# Side-chain changes in a minibinder against ribosomal silencing factor RsfS

A binder for this site on the ribosomal silencing factor RsfS, from the Bacteroidota/Chlorobiota group, faces a surface where exposed aromatic and aliphatic side chains lie among charged ones. Covering the nonpolar groups risks stripping water from the charges beside them.

Target sequence: MLASFCAKITEEKLAHEVLILNLTEIEVSPSDYFVICSCDSDVQIAAVVDEIMFECRESDIKKPRVEGLKGGTWVILDFFDVVVHVMHKKARDFYKLEKLWGDAVFSKLSKSGRTITIKNDELKSLLM

Starting 64-residue minibinder: SPFFKAARNDLERATQRLEAKGGVSPEQIEKLKAIAEKYLQYMKDGNEAPEDIAEIQRMIDALN

Computed backbone of the complex, before any changes:
Amino acid sequence: MLASFCAKITEEKLAHEVLILNLTEIEVSPSDYFVICSCDSDVQIAAVVDEIMFECRESDIKKPRVEGLKGGTWVILDFFDVVVHVMHKKARDFYKLEKLWGDAVFSKLSKSGRTITIKNDELKSLLM
Amino acid sequence: SPFFKAARNDLERATQRLEAKGGVSPEQIEKLKAIAEKYLQYMKDGNEAPEDIAEIQRMIDALN
């Protein structure tokens, strides 16, 4: 799946707070999935974006539309059905994008790379 | 601002996706307006540029 493919790459480049939001059950949504991650610097953001673009080329995945490269604090990679948000931790904490889409099904990656749905108390804590 | 670009992209895409499903019902329009109002409030709280706020407001107004 494209969403988990991107999420794995962000974790390999040491992004943190990596979430996969499944929006498919939300009637009015901009895509099927969001991938949201946090980086500590603009250099790390660029490295994450570059790695996603490299892996897409290696896997014959069409390149996304890219927004925000010039600013360096929040880059959007728009694959149409999947949107990847690569954010500086300051931007992540300020905008809390995942709360806007709190009705999504939230998932994270396990240490083994499996997708785990976030439920109950963990979800409540995440959305507080 | 990257938040403005995200808001505009999300609203445009959500509208396009609804239209592709065979039109937009009054209930779906209200849900789309509710989403757009959340984006607009975040832009105001973040002191985004007035012209960017105005653009999102125009998109909301176009939904009736």
């Amino acid at each position: 799946m494209l969403a988990s493919f991107c999420a794995k790459i962000t974790e390999e480049k040491l992004a943190h707070e990596v979430l996969i939001l499944n929006l498919t059950e939300i009637e009015v949504s901009p895509s099927d999935y969001f991938v949201i991650c946090s980086c500590d610097s603009d250099v790390q953001i660029a490295a994450v974006v570059d790695e996603i673009m490299f892996e897409c080329r290696e896997s014959d995945i069409k390149k996304p539309r890219v927004e925000g490269l010039k600013g360096g604090t929040w880059v959007i990679l728009d694959f149409f059905d999947v949107v990847v948000h690569v954010m500086h931790k300051k931007a992540r904490d300020f905008y809390k994008l995942e709360k806007l889409w709190g009705d999504a099904v939230f998932s994270k990656l396990s240490k083994s790379g499996r997708t785990i749905t976030i439920k109950n108390d963990e979800l409540k804590s995440l959305l507080m | 601002s990257p938040f403005f670009k995200a808001a505009r992209n999300d609203l445009e895409r959500a509208t396009q996706r609804l239209e592709a499903k065979g039109g937009v019902s009054p209930e779906q329009i209200e849900k789309l307006k509710a989403i757009a109002e959340k984006y607009l409030q975040y832009m105001k709280d973040g002191n985004e540029a007035p012209e960017d706020i105005a653009e999102i407001q125009r998109m909301i107004d176009a939904l009736n």

All structures and binding effects described here are computed, and none is an experimental observation. Each round mutates the template, the best design so far. Residues belong to the binder unless assigned to the target.

## Helix 1 and the adjoining face of helix 2

Round 1 makes N9->P/R13->I in helix 1. N9 hydrogen-bonds to target R65, while R13 lies against target P30 and F80 and forms a salt bridge with target D78. When the pair enters the template, predicted binding declines. No reliable pose emerges, but proline may distort the helix, and isoleucine cannot replace the salt bridge.

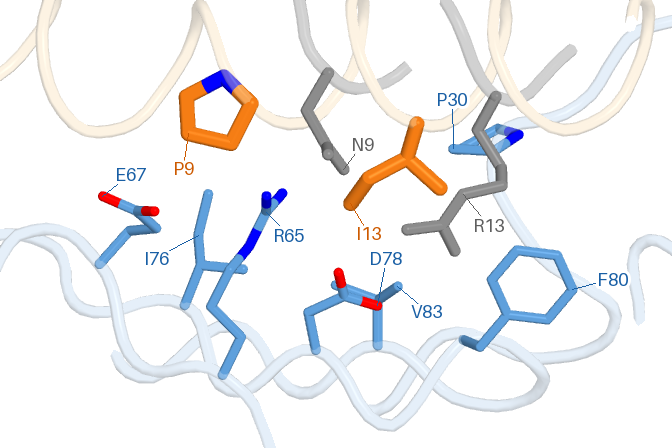
N9->P/R13->I near target P30, R65, D78 and F80, with old side chains gray, new ones orange and target residues blue. These views use one predicted model apiece and draw its polar contacts as dashes; the discussion ignores those that don't recur across predictions.

Round 2 tests R17->M/L32->Y. R17, in helix 1, contacts target loop residues S29 to S31 and pairs with target D32; L32, in helix 2, touches target V28. The predicted consequence is weakened binding. The binder cannot be placed confidently, so loss of the charge pair and crowding by tyrosine are only possibilities.

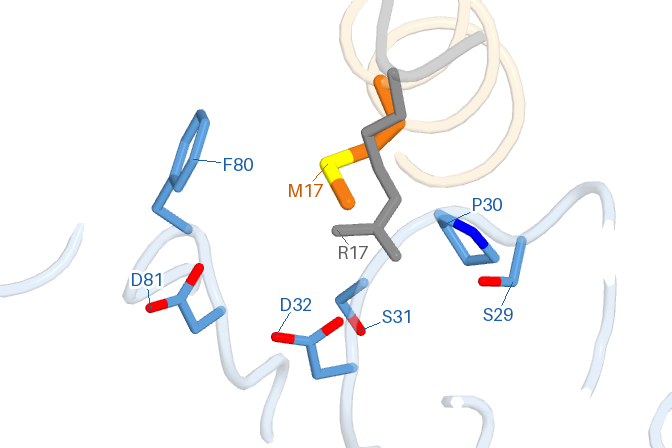
R17->M beside target S29, P30, S31 and D32.

Round 3 alters the same contacts with target D32 and V28 through R17->E/L32->I. This pair weakens the modelled interaction. The pose is again uncertain, although glutamate would plausibly repel target D32.

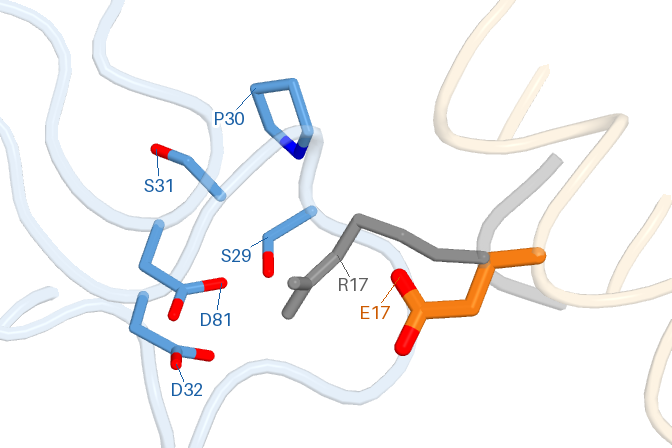
R17->E with target S29 to D32 and D81.

Round 4 introduces A14->L/Q28->Y. A14, in helix 1, grazes target V28 to P30, and Q28, in helix 2, hydrogen-bonds to target E27. On this prediction, binding would be about the same, and the template stays. L14 rests on that loop and Y28 on target V28, but L18 and L32 lose contact with target V28, so gains and losses may cancel.

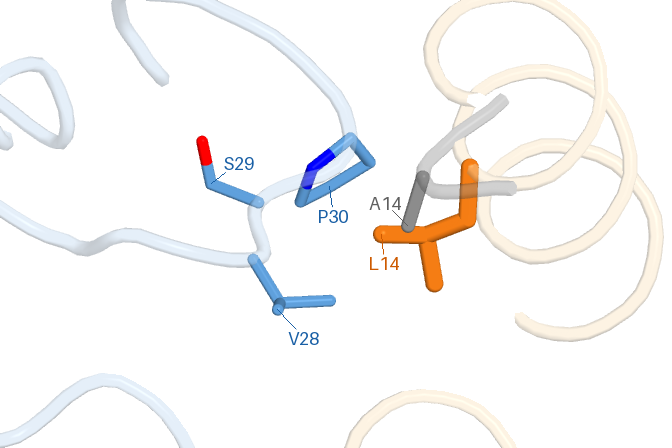
A14->L against target V28, S29 and P30.

Round 5 makes K5->R/N9->F in helix 1, where K5 brushes target E67 and N9 hydrogen-bonds to target R65. Should the binder carry both, its affinity is expected to rise, and this design becomes the template. F9 packs against target strand residues D78 and V83, while R5 makes only glancing contact. Surface buried by the ring is the likelier cause, though neither mutation is tested alone.

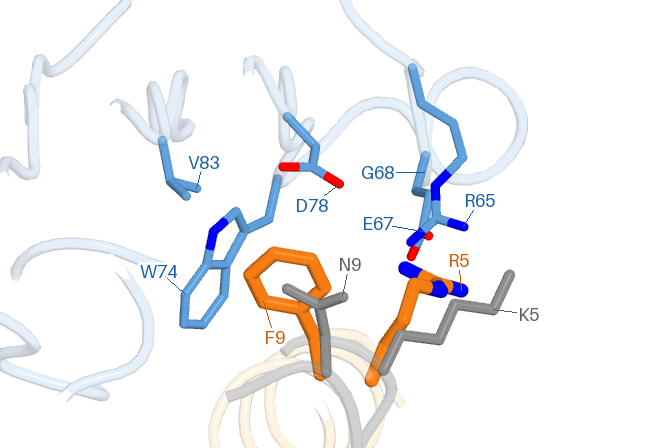
K5->R/N9->F near target R65, E67, D78 and V83.

## The surface around target W74, L100 and W101

Round 6 tests L32->M/K38->M in helix 2. L32 sits on target V28, and K38 just reaches target L100. With these mutations in the template, computed binding declines. The methionines pack on the same respective partners, so the contacts do not explain the decline.

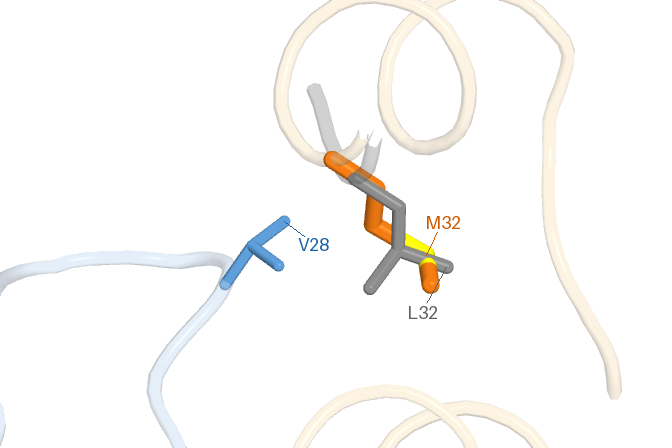
L32->M next to target V28.

Round 7 introduces F3->L/I35->L. F3, in helix 1, contacts target W74, Y95 and L100; I35, in helix 2, contacts target V28 and W101. The predicted consequence is greatly strengthened binding, and both mutations are carried forward. L3 keeps target W74 and Y95, and L35 keeps target W101. Y42 gains a hydrogen bond to the backbone of target L100, while Y39 and E48 lose theirs to target W101 and Y95. The leucines may let the helices seat better, but the contacts alone do not account for so large a gain.

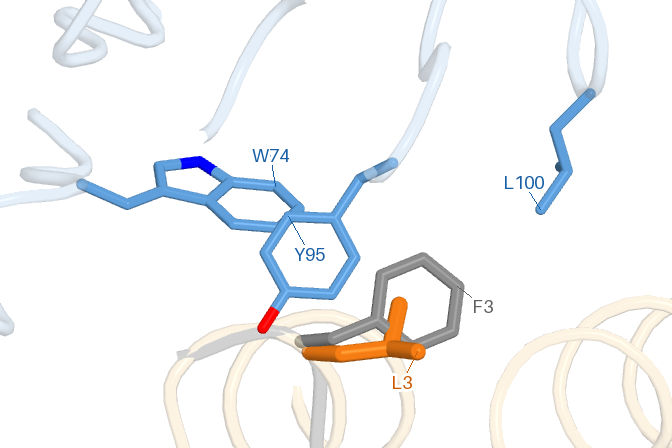
F3->L among target W74, Y95 and L100.

## Target P30 and the helical patch at target L100

Round 8 makes R13->Q/Q28->N. R13 engages target P30, F80 and D78, and Q28 hydrogen-bonds to target E27. The pair sharply weakens the modelled interaction. Q13 retains only target P30, and N28 shifts to target V28. Loss of the salt bridge probably matters more, since round 4 replaces Q28 without a net penalty.

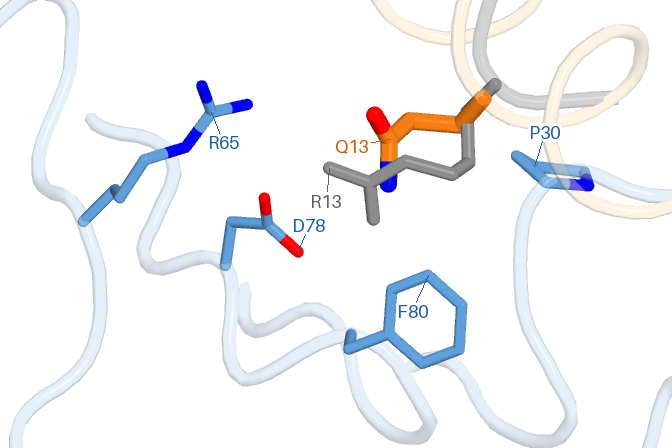
R13->Q with target P30, R65, D78 and F80.

Round 9 tests D10->E/K38->E. D10, in helix 1, rests on target P30, and K38 skims target L100. On this prediction, binding would be much weaker. Yet E10 adds contact with target F34, and E38 packs on target L100. Pressing carboxylates against nonpolar surface may cost more in lost hydration than the packing returns.

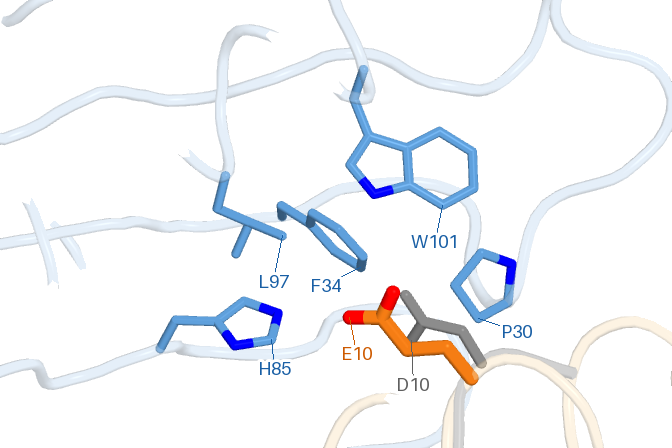
D10->E near target P30, F34, H85 and W101.

Round 10 introduces P2->F/Y42->R. P2, in helix 1, touches target W74 and Y95; Y42, in helix 2, packs on target L100 and bonds to its backbone. Should the binder carry both, its predicted affinity falls. R42 hydrogen-bonds to the backbone of target Y95 and K96, and F2 touches target W74 while L3 loses it. Displacement of L3 or partial burial of the new charge could be responsible.

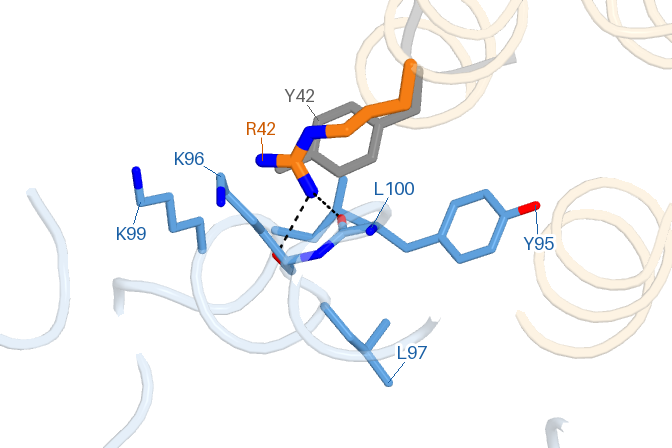
Y42->R beside target Y95, K96 and L100.

Round 11 makes F9->V/R13->F. F9 covers target D78 and V83, and R13 pairs with that same aspartate. When these enter the template, predicted binding declines steeply. V9 scarcely reaches target E67, and F13 lies against target P30, R65 and D78. Valine seems too short, and phenylalanine offers the aspartate no countercharge.

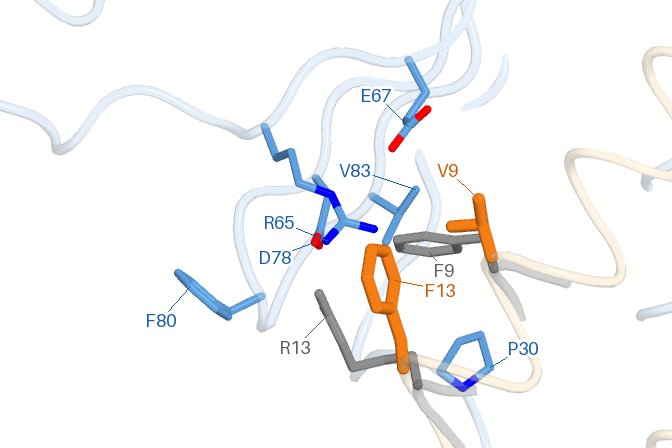
F9->V/R13->F with target P30, R65, E67, D78 and V83.

Round 12 tests Y39->W/Y42->D, replacing helix 2 tyrosines that both lie on target L100. The computed consequence is severely weakened binding. W39 reaches target L97 as well as L100, but D42 loses the backbone hydrogen bond and nearly all contact. A short acid probably suits this nonpolar patch poorly, though the bulk of tryptophan may contribute.

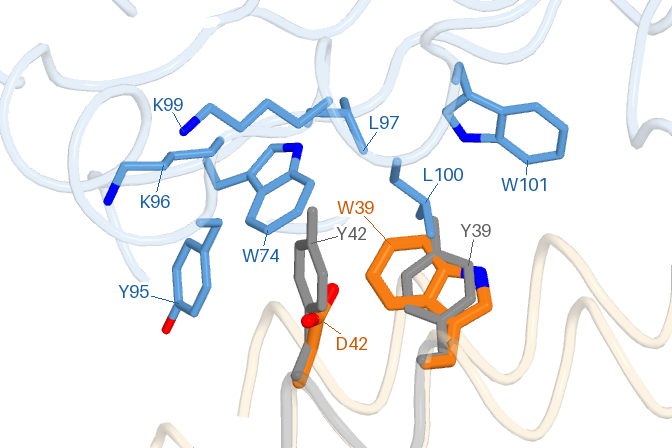
Y39->W/Y42->D near target Y95, L97, L100 and W101.

Round 13 introduces R13->V/Y39->M. R13 spans target P30, F80 and D78, and Y39 touches target L100. These mutations greatly weaken the predicted interaction. M39 preserves its contact, but V13 keeps only target P30, and R17 loses hydrogen bonds to target S29 and S31. R13 may therefore also help hold the neighboring arginine against the loop.

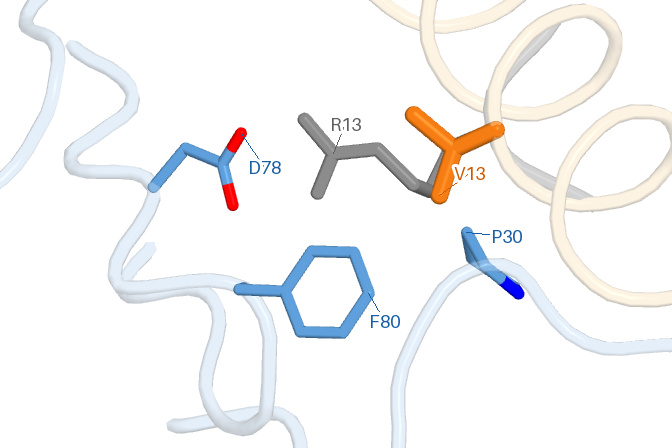
R13->V with target P30, D78 and F80.

## The loop at target V28 and S29

Round 14 makes A14->H/L32->F. In this template, A14 sits against target S29 and L32 against target V28. On this prediction, binding would be far weaker. No dependable pose is available, but two rigid rings may crowd the loop in a way that leucine at position 14 does not.

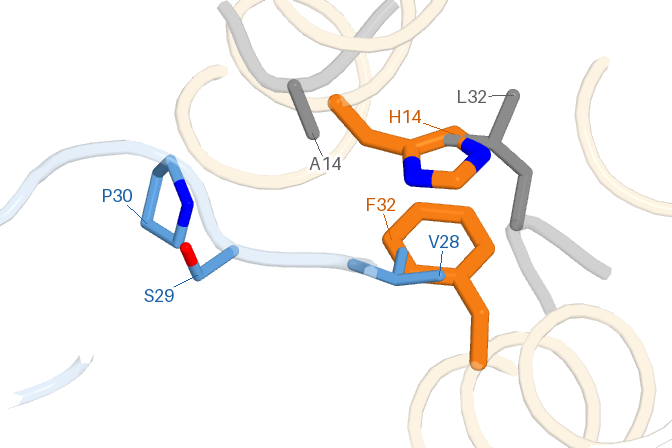
A14->H/L32->F beside target V28, S29 and P30.

## The target strands and target Y95

Round 15 tests L3->K/F9->K. L3 contacts target W74 and Y95, and F9 contacts target D78 and V83. Should the binder carry both lysines, its affinity is expected to fall. K9 forms salt bridges with target E67 and D78 but approaches the positive target R65, and K3 loses target W74. The new charge pairs apparently fail to offset repulsion and lost nonpolar packing.

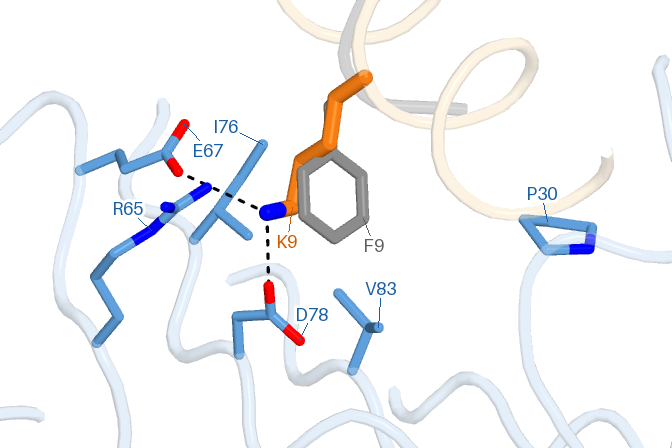
F9->K among target R65, E67, I76 and D78.

Round 16 introduces A6->V/Y42->M. A6, in helix 1, touches target W74, and Y42 holds target L100 through packing and a backbone hydrogen bond. When the pair enters the template, predicted binding improves, and both are kept. V6 stays on target W74, M42 covers target Y95 and L100, and F9 gains target I76. Better nonpolar packing plausibly outweighs the lost hydrogen bond, although the credit cannot be divided between the mutations.

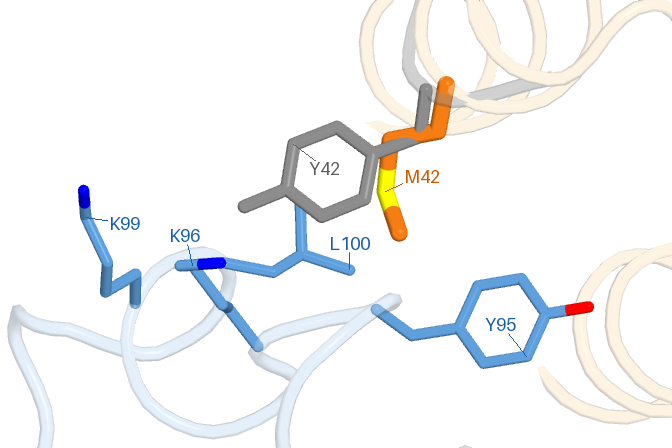
Y42->M near target Y95, K96, K99 and L100.

## The whole interface

The best design carries F3->L/K5->R/A6->V/N9->F/I35->L/Y42->M. Its interface is confidently modelled, and its predicted binding is far better than that of the starting design.

Final sequence: SPLFRVARFDLERATQRLEAKGGVSPEQIEKLKALAEKYLQMMKDGNEAPEDIAEIQRMIDALN

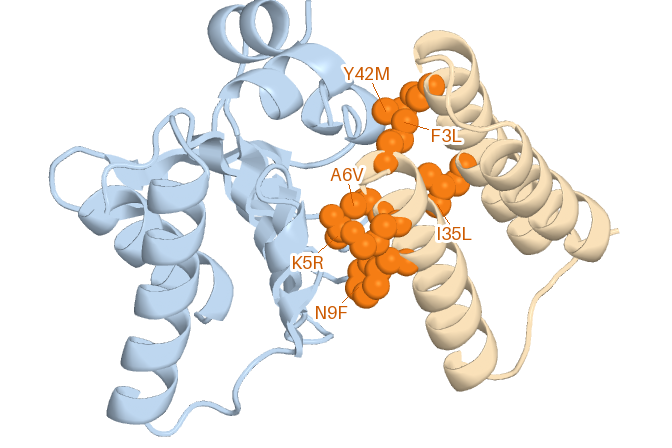
The final complex, with the target pale blue, the binder pale orange and side chains that differ from the start as orange spheres.

The predictions favor medium-sized nonpolar side chains, L3, V6, L35 and M42, across target W74, Y95, L100 and W101, with Y39 retained alongside. They favor phenylalanine at position 9 over the target strands, and arginines at 13 and 17 to pair with target D78 and D32. By target V28 and S29, they favor keeping L32, and enlarging A14 shows no benefit.

The predictions disfavor replacing either of those arginines or L32, putting acids at 38 or 42, lengthening D10, and placing positive charge at 3, 9 or 42. Because every round changes two residues, each of these single-position preferences remains an inference.